# A nanobody against an archaeal SCP2 domain-containing protein

Target, an SCP2 domain-containing protein from Archaea: MNLKNFLITLMSISLSEKSKKYVEKNKISKLFIDIKFFEETCTQIYEPFISIITNNDLKNWEKNEKVSMKNLTLYISDSFLKIFGKLDEYQLEIGGFLKKILILTNVEPIIKNICKTN

Starting nanobody, numbered sequentially: QVQLQESGGGLVQPGGSLRLSCAASGSDFSLMSFGWYRQPPGKQREWVATIFRNGRTDYADSVKGRFAISRDNAKNTVYLQMNDLKPEDTAVYYCNAFVGGQNSWGQGTQVTVSS

This is the structural model for those sequences.
Amino acid sequence: MNLKNFLITLMSISLSEKSKKYVEKNKISKLFIDIKFFEETCTQIYEPFISIITNNDLKNWEKNEKVSMKNLTLYISDSFLKIFGKLDEYQLEIGGFLKKILILTNVEPIIKNICKTN
Amino acid sequence: QVQLQESGGGLVQPGGSLRLSCAASGSDFSLMSFGWYRQPPGKQREWVATIFRNGRTDYADSVKGRFAISRDNAKNTVYLQMNDLKPEDTAVYYCNAFVGGQNSWGQGTQVTVSS
Repeated sequence: MNLKNFLITLMSISLSEKSKKYVEKNKISKLFIDIKFFEETCTQIYEPFISIITNNDLKNWEKNEKVSMKNLTLYISDSFLKIFGKLDEYQLEIGGFLKKILILTNVEPIIKNICKTN
Repeated sequence: QVQLQESGGGLVQPGGSLRLSCAASGSDFSLMSFGWYRQPPGKQREWVATIFRNGRTDYADSVKGRFAISRDNAKNTVYLQMNDLKPEDTAVYYCNAFVGGQNSWGQGTQVTVSS
């Protein structure tokens, strides 16, 4: 009856060459995509933030939305999904200036000015 | 590690214009978002404008329509074009870079709008 119901919505992970080498060199197999919140006076910034999961106890992550490729699984926080939604592709790059970290490059931060809404 | 250097501040009459520049040294400029903040005399630092990695911009209501933030990834430079300047725009203007929870600030450049 419904051929469309058999199509799998594919979510994918795209690594730059630099991020691929970083992940392989550091033997990273699991990542957590969350948000960081910071505030400067009346301005709030919500930014995607990626951390490395090094703990073998997956109970903390079993309820999270996840995306997998051959040797890498991304676990996605509920907060990220609420603010940014589910993405068709997660594009990762390695960058930073205090330390090199994995950056989600296909999502931009959200800025809110809280003083003017009061 | 990124270092930020603002320039282009000065004394200008009300209704005048200035263009601020923020030269960024270091790696990964194209991955960063940049903001301009200002600190008026005796007041807290306040947000002015942001330009994201993808070139989208956002502005504080007090400057919207008068100020324009832009970036040149080839020159590792961010700009703030300030038009129709008012005495209330008098402040030290700071450039900020942020990526992945990491922030860096410049030393600031003085803008004075006075007769």

All structures and outcomes here are computed, and none has been confirmed by experiment.

## CDR2 and CDR3

Problem 1: Binder Phe52 lies against target Glu108, Pro109 and Ile111, and binder Asp58 grazes Ile111. What do F52Y and D58Q do?

Solution: Predicted affinity holds level, so the starting sequence remains the working design. Tyr52 keeps the same partners, suggesting either ring fits. Gln58 hydrogen-bonds to Ile111's backbone without evident benefit.

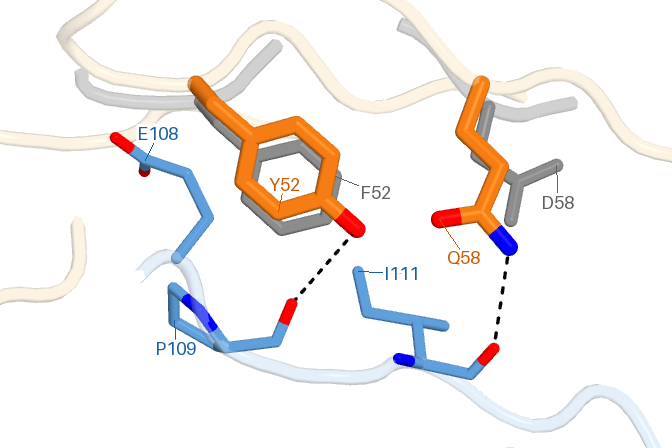
F52Y and D58Q beside target Glu108, Pro109 and Ile111, with old side chains gray, new ones orange and target residues blue. Throughout, dashed lines are the polar contacts of just the one model drawn; some don't hold up in repeat predictions, and the text doesn't count them.

Problem 2: Binder Ala97 brushes target Phe97, and binder Gly101 makes a backbone hydrogen bond with target Glu47. How do A97L and G101R fare?

Solution: The variant underperforms badly in silico and is dropped. No reliable complex emerges, so crowding by the larger side chains is only a guess.

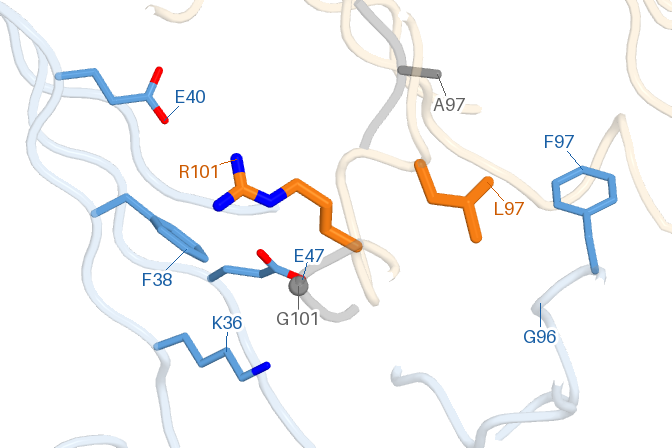
G101R and A97L near target Phe38, Glu47 and Phe97.

Problem 3: Binder Gly100 also bonds to target Glu47 through its backbone, while binder Asn103 skims target Phe38 and Phe97. What follows from G100Y and N103I?

Solution: Predicted affinity falls, and neither substitution stays. Tyr100 reaches target Gly95, Gly96, Ile101 and Ile103 but loses Glu47, and binder Ile103 finds no stable partner. CDR1's links to target Lys100 also break, so the new packing may cost too much polar bonding.

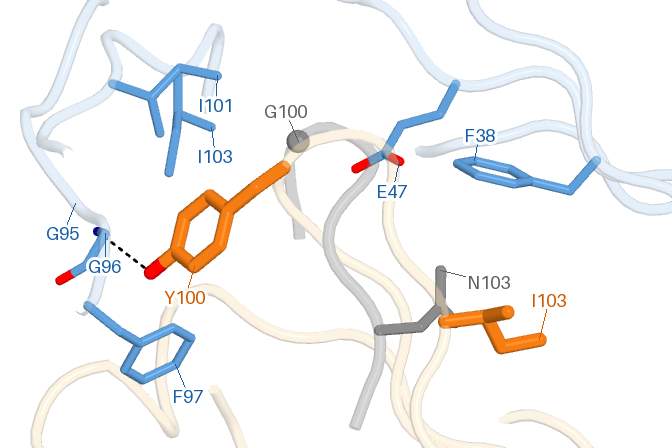
G100Y and N103I with target Phe38, Glu47, Gly96 and Ile101.

Problem 4: Binder Arg53 bonds to the backbone of target Leu104 and Val107 and forms a salt bridge with Glu108, which binder Phe52 also touches. What about F52K with R53Y?

Solution: This is a far poorer predicted binder and is discarded. Its placement is uncertain, perhaps because a packing ring and a salt bridge are removed together.

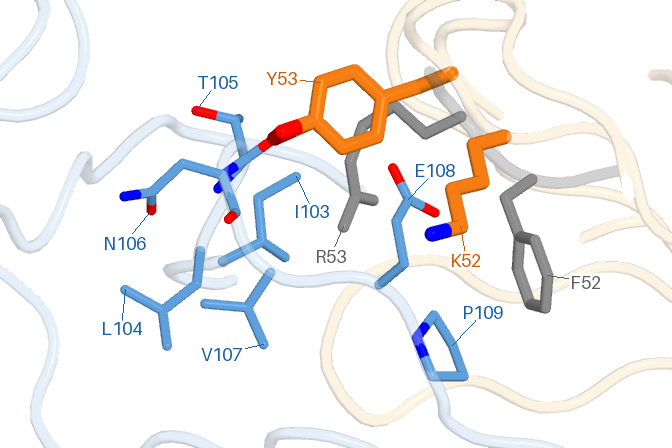
R53Y and F52K along target Leu104 to Pro109.

## CDR1 and the target's Phe38 and Glu108 surfaces

Problem 5: Binder Met32 rests on target Phe97, and binder Thr50 on target Ile111. What happens with M32F and T50Y?

Solution: Predicted affinity barely moves, and the working design stands. Both rings keep those partners, and Phe32 adds target Gly96. Extra CDR1 packing may be offset by hydrogen bonds lost from binder Gln1 and Ser27.

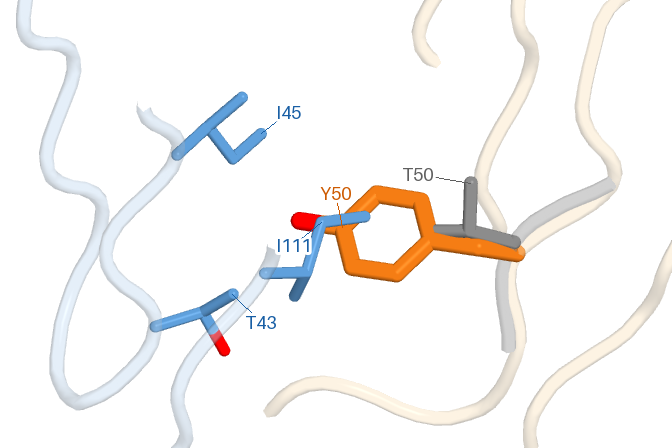
T50Y near target Thr43, Ile45 and Ile111.

Problem 6: Binder Ser33 grazes target Glu108 and Pro109, as binder Asn103 does target Phe38 and Phe97. What do S33T and N103Q bring?

Solution: The pair outperforms in silico and becomes the working design. Thr33 hydrogen-bonds to Glu108 and leans on Pro109, while Gln103 settles against Phe38. Firming up these marginal contacts probably outweighs lost links to target Lys100, though neither substitution is tested alone.

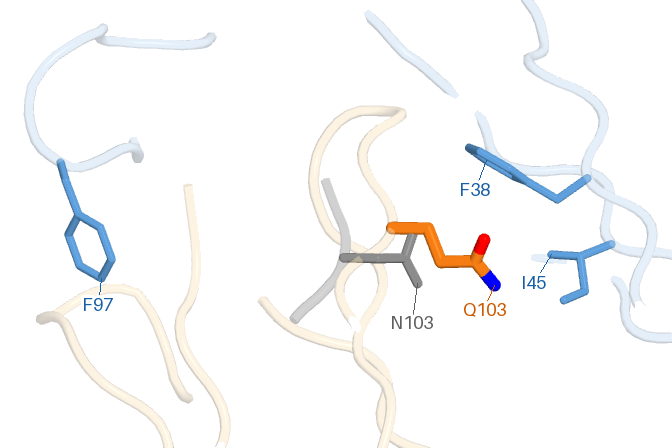
N103Q near target Phe38, Ile45 and Phe97.

Problem 7: Binder Asn54 has a backbone hydrogen bond with target Glu108, and binder Gln103 lies on target Phe38. How do N54S and Q103S compare?

Solution: Predicted affinity rises, and both enter the working design. The nanobody shifts, with Ser54 bonding to Glu108, Ser103 to target Glu40, and framework Tyr37 to target Thr43. Small hydroxyl side chains plausibly suit these carboxylates, but the shift itself may contribute.

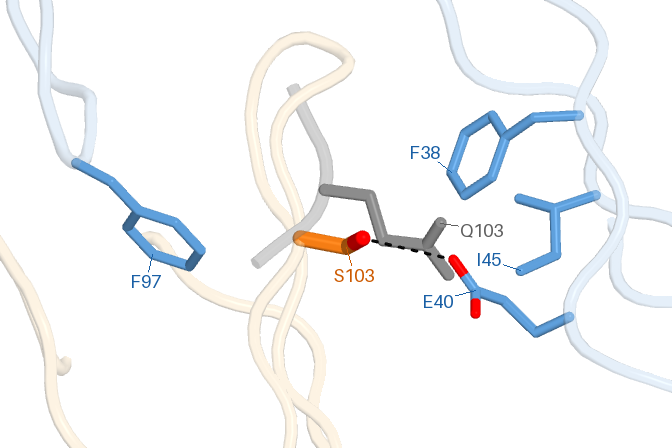
Q103S near target Phe38 and Glu40.

Problem 8: Binder Leu31 contacts target Glu93, and binder Thr50 contacts target Ile111. Where do L31I and T50I lead?

Solution: Predicted affinity falls sharply, and both are set aside. Ile50 retains Ile111, but Ile31 only skims its surroundings and binder Tyr37 loses target Thr43. Branching near the backbone may deny position 31 leucine's reach.

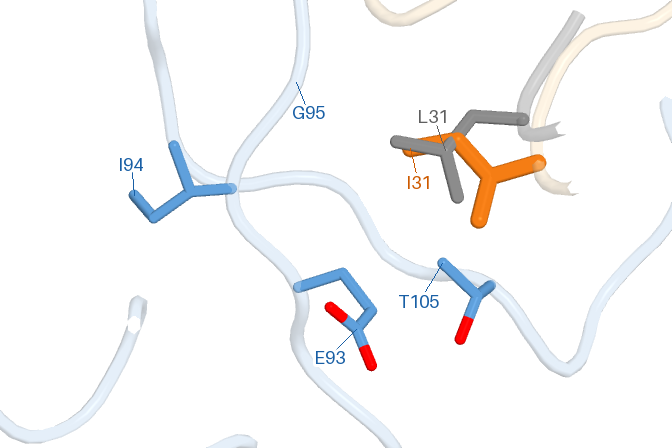
L31I near target Glu93, Gly95 and Thr105.

Problem 9: Binder Asp28 touches target Gly95, bonds to Gly96's backbone and, in this pose, pairs with Lys100. Binder Ser54 bonds to target Glu108. What do D28E and S54T change?

Solution: The result is a poorer predicted binder and is not kept. Thr54 preserves its bond, whereas Glu28 loses both polar links. Aspartate's length therefore seems to matter alongside its charge.

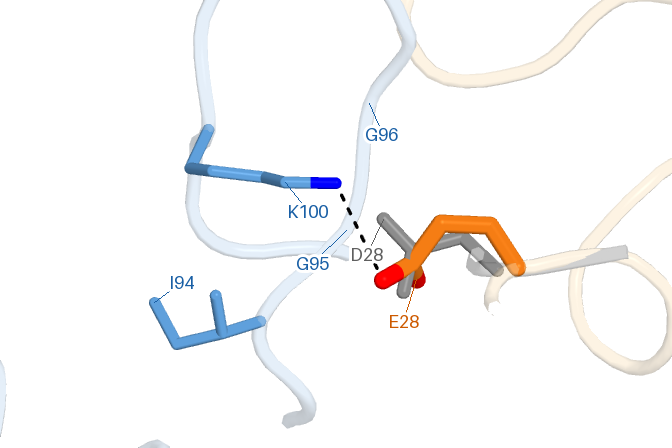
D28E near target Gly95, Gly96 and Lys100.

## CDR3 at the target's Glu47 strand

Problem 10: Binder Gly101 bonds to target Glu47, and binder Ser104 touches target Phe97. What is the effect of G101P and S104G?

Solution: The variant underperforms in silico, leaving the working design unchanged. Proline has no backbone NH to donate, which likely explains the missing Glu47 bond. Gly104 scarcely reaches Phe97, and binder Ser103 releases target Glu40.

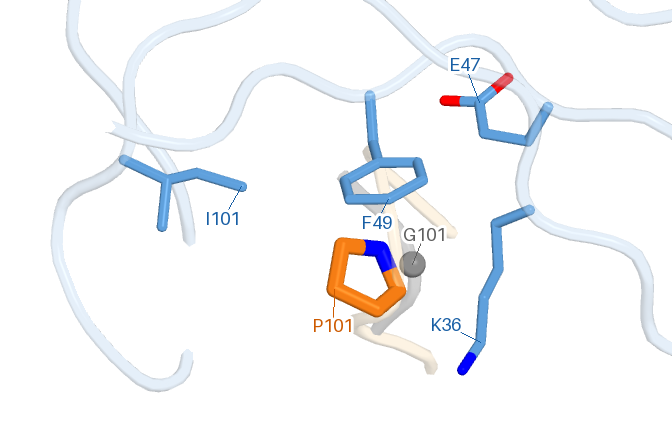
G101P near target Glu47 and Ile101.

Problem 11: Binder Met32 meets target Phe97, while binder Phe98 spans target Phe38, Ile45, Glu47, Pro109 and Ile111. What comes of M32E and F98H?

Solution: Predicted affinity is essentially unchanged, and neither is adopted. Glu32 still touches Phe97. His98 gives up Pro109 and Ile111 but hydrogen-bonds to Glu47, possibly an even trade.

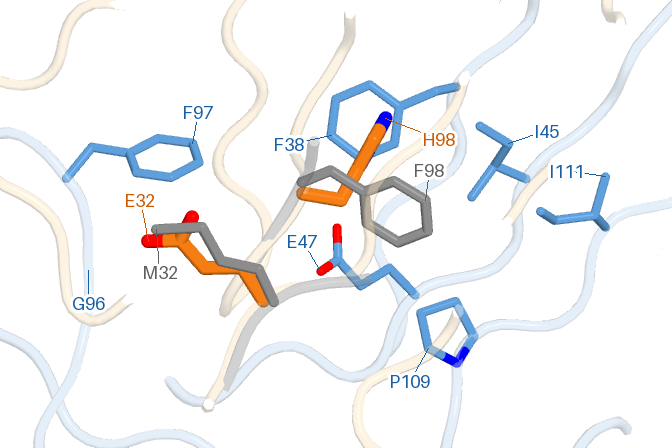
F98H and M32E with target Phe38, Ile45, Glu47 and Phe97.

Problem 12: Binder Asn96 sits at the edge of target Glu40, and binder Gly101 bonds to target Glu47. How does N96D with G101R perform?

Solution: It underperforms heavily in silico and is dropped. Asp96 puts negative charge beside Glu40. Arg101 keeps the backbone bond and reaches target Phe38, Phe49 and the like-charged Lys36. Either could be costly, and G101R also features in step 2's large decline.

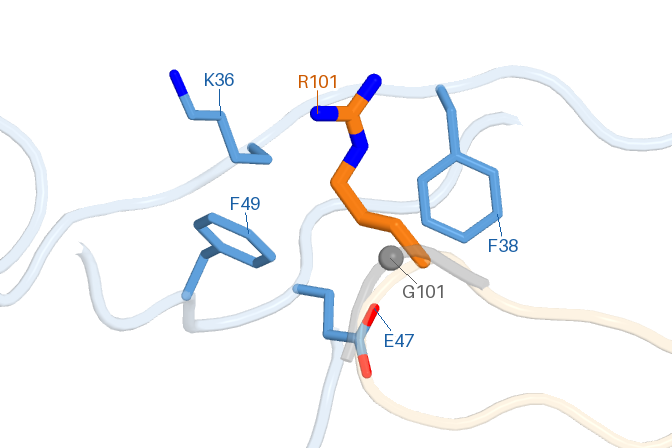
G101R near target Lys36, Phe38, Glu47 and Phe49.

## Aromatic contacts in CDR2 and CDR3

Problem 13: Binder Phe52 covers target Glu108, Pro109 and Ile111, and binder Arg53 now bonds to target Thr105's backbone. What do F52Y and R53Y yield?

Solution: Predicted affinity falls, so both are left behind. Tyr52 keeps its partners, as in step 1, making R53Y the likelier cause. Tyr53 actually gains contacts, so they do not explain the decline, but losing positive charge near Glu108 might.

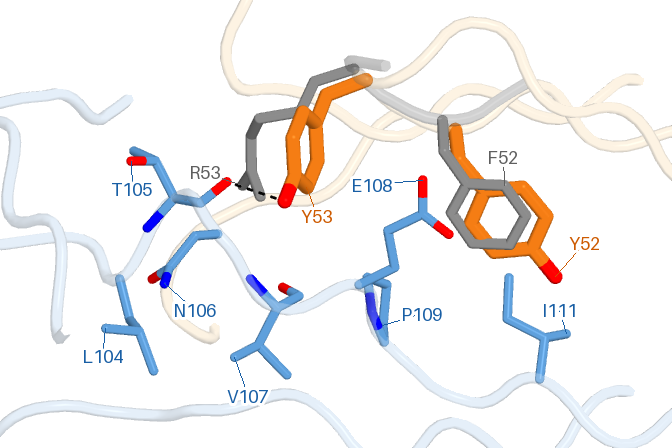
R53Y and F52Y with target Thr105, Val107, Glu108 and Ile111.

Problem 14: Binder Phe98 spans the patch around target Phe38 and Ile45, and binder Gln102 bonds to the backbone of target Phe97, Leu98 and Lys99. What about F98W and Q102L?

Solution: This much poorer predicted binder is discarded. Trp98 retains only Ile45, suggesting it is too bulky, and leucine's side chain cannot replace glutamine's hydrogen bonds.

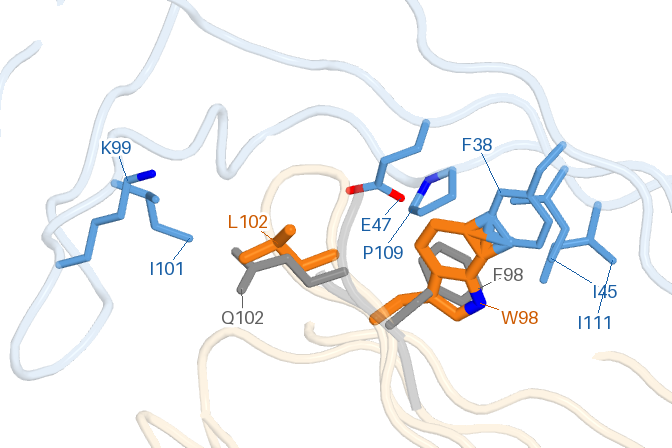
F98W and Q102L with target Phe38, Ile45, Lys99 and Ile101.

Problem 15: Binder Leu31 touches target Glu93, and binder Phe52 covers target Glu108, Pro109 and Ile111. How do L31S and F52L fare?

Solution: Predicted affinity falls steeply, and the working design stays. Ser31 makes only glancing contacts, Leu52 misses Pro109, and binder Asp28 loses its bond to target Gly96. Both substitutions probably leave too little packing surface.

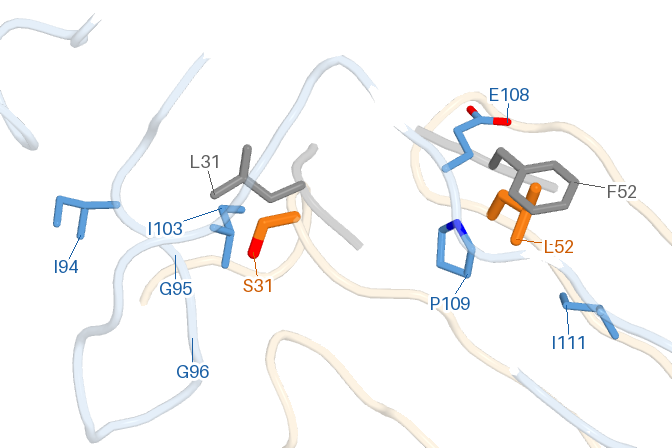
F52L and L31S with target Gly96, Ile103, Pro109 and Ile111.

## The target's Glu40, Phe97 and Ile111 surfaces

Problem 16: Binder Ser103 bonds to target Glu40, and binder Ser104 touches target Phe97. What follows from S103E and S104A?

Solution: The pair underperforms in silico and is not retained. Ala104 keeps Phe97, but Glu103 trades the Glu40 bond for contact with target Phe38, plausibly because the carboxylates repel.

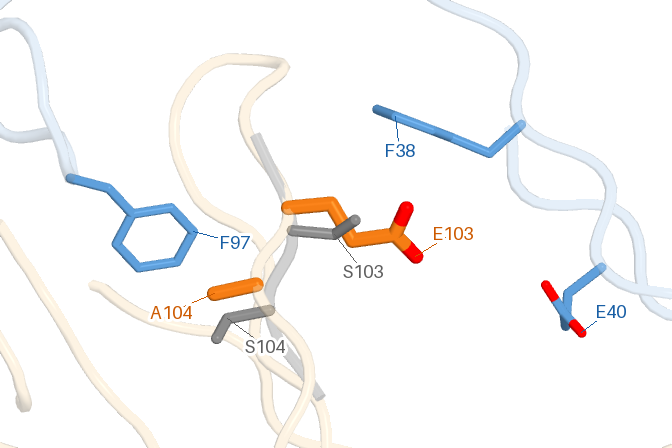
S103E and S104A near target Phe38, Glu40 and Phe97.

Problem 17: Binder Asp28 links to target Gly96 and Lys100, and binder Gln102 to the target backbone from Phe97 to Lys99. What do D28L and Q102E do?

Solution: Predicted affinity falls, and neither stays. The nanobody shifts, with Leu28 lying against target Gly95, Gly96 and Ile101 and Glu102 merely brushing target Phe38. Unlike glutamine, charged glutamate cannot donate side-chain hydrogen bonds, and the new packing apparently fails to compensate.

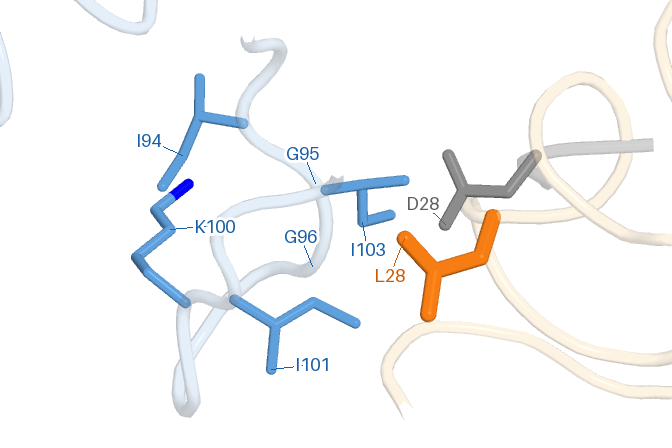
D28L near target Gly95, Gly96, Lys100 and Ile101.

Problem 18: Binder Asp58 has no lasting target partner, while binder Phe98 spans target Phe38, Ile45, Glu47, Pro109 and Ile111. What happens with D58M and F98L?

Solution: This is a better predicted binder and becomes the working design. Met58 adds hydrophobic contact with Ile111, and Leu98 keeps only Phe38 and Pro109. Binder Leu31, Thr33 and Gln44 gain packing, while Val2 and Met32 leave target Phe97. The smaller leucine may let the nanobody settle differently, but the credit cannot be divided.

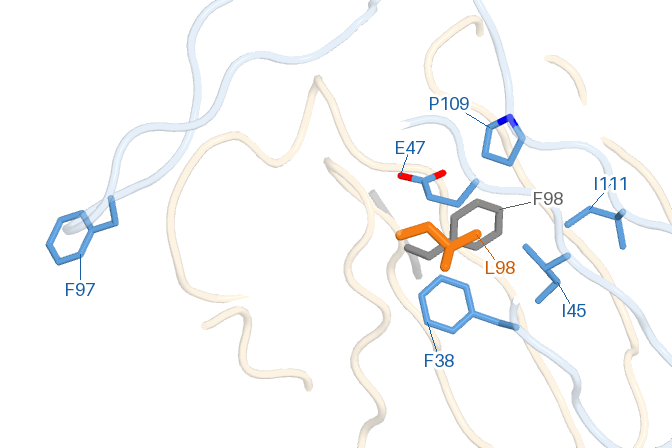
F98L near target Phe38, Ile45 and Pro109.

## What the target wants

The best design carries S33T, N54S, D58M, F98L and N103S. It is a far better predicted binder than the start, with a confidently modelled interface.

Final nanobody: QVQLQESGGGLVQPGGSLRLSCAASGSDFSLMTFGWYRQPPGKQREWVATIFRSGRTMYADSVKGRFAISRDNAKNTVYLQMNDLKPEDTAVYYCNALVGGQSSWGQGTQVTVSS

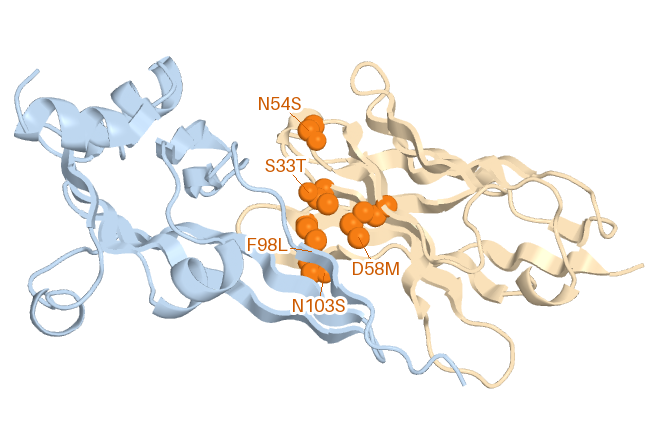
The final complex, with the target pale blue, the binder pale orange and side chains that differ from the start as orange spheres.

Around target Glu108, Pro109 and Ile111, the predictions favor an aromatic ring at binder position 52, arginine at 53, small hydroxyl residues at 33 and 54, and methionine at 58. Near target Phe38 and Glu47, they favor a medium-sized residue such as leucine at 98, glycines at 100 and 101 that bond through the backbone, and serine at 103. Binder Asp28 and Leu31 suit the stretch from target Glu93 to Gly96, while framework Tyr37, Arg45, Trp47 and Trp105 hold the surface around target Glu40 and Thr43.

The predictions disfavor acidic side chains near target Glu40, tryptophan at binder position 98, replacing either of those glycines, and giving up Gln102. Since every substitution is tested in a pair, these preferences remain inferences about individual positions.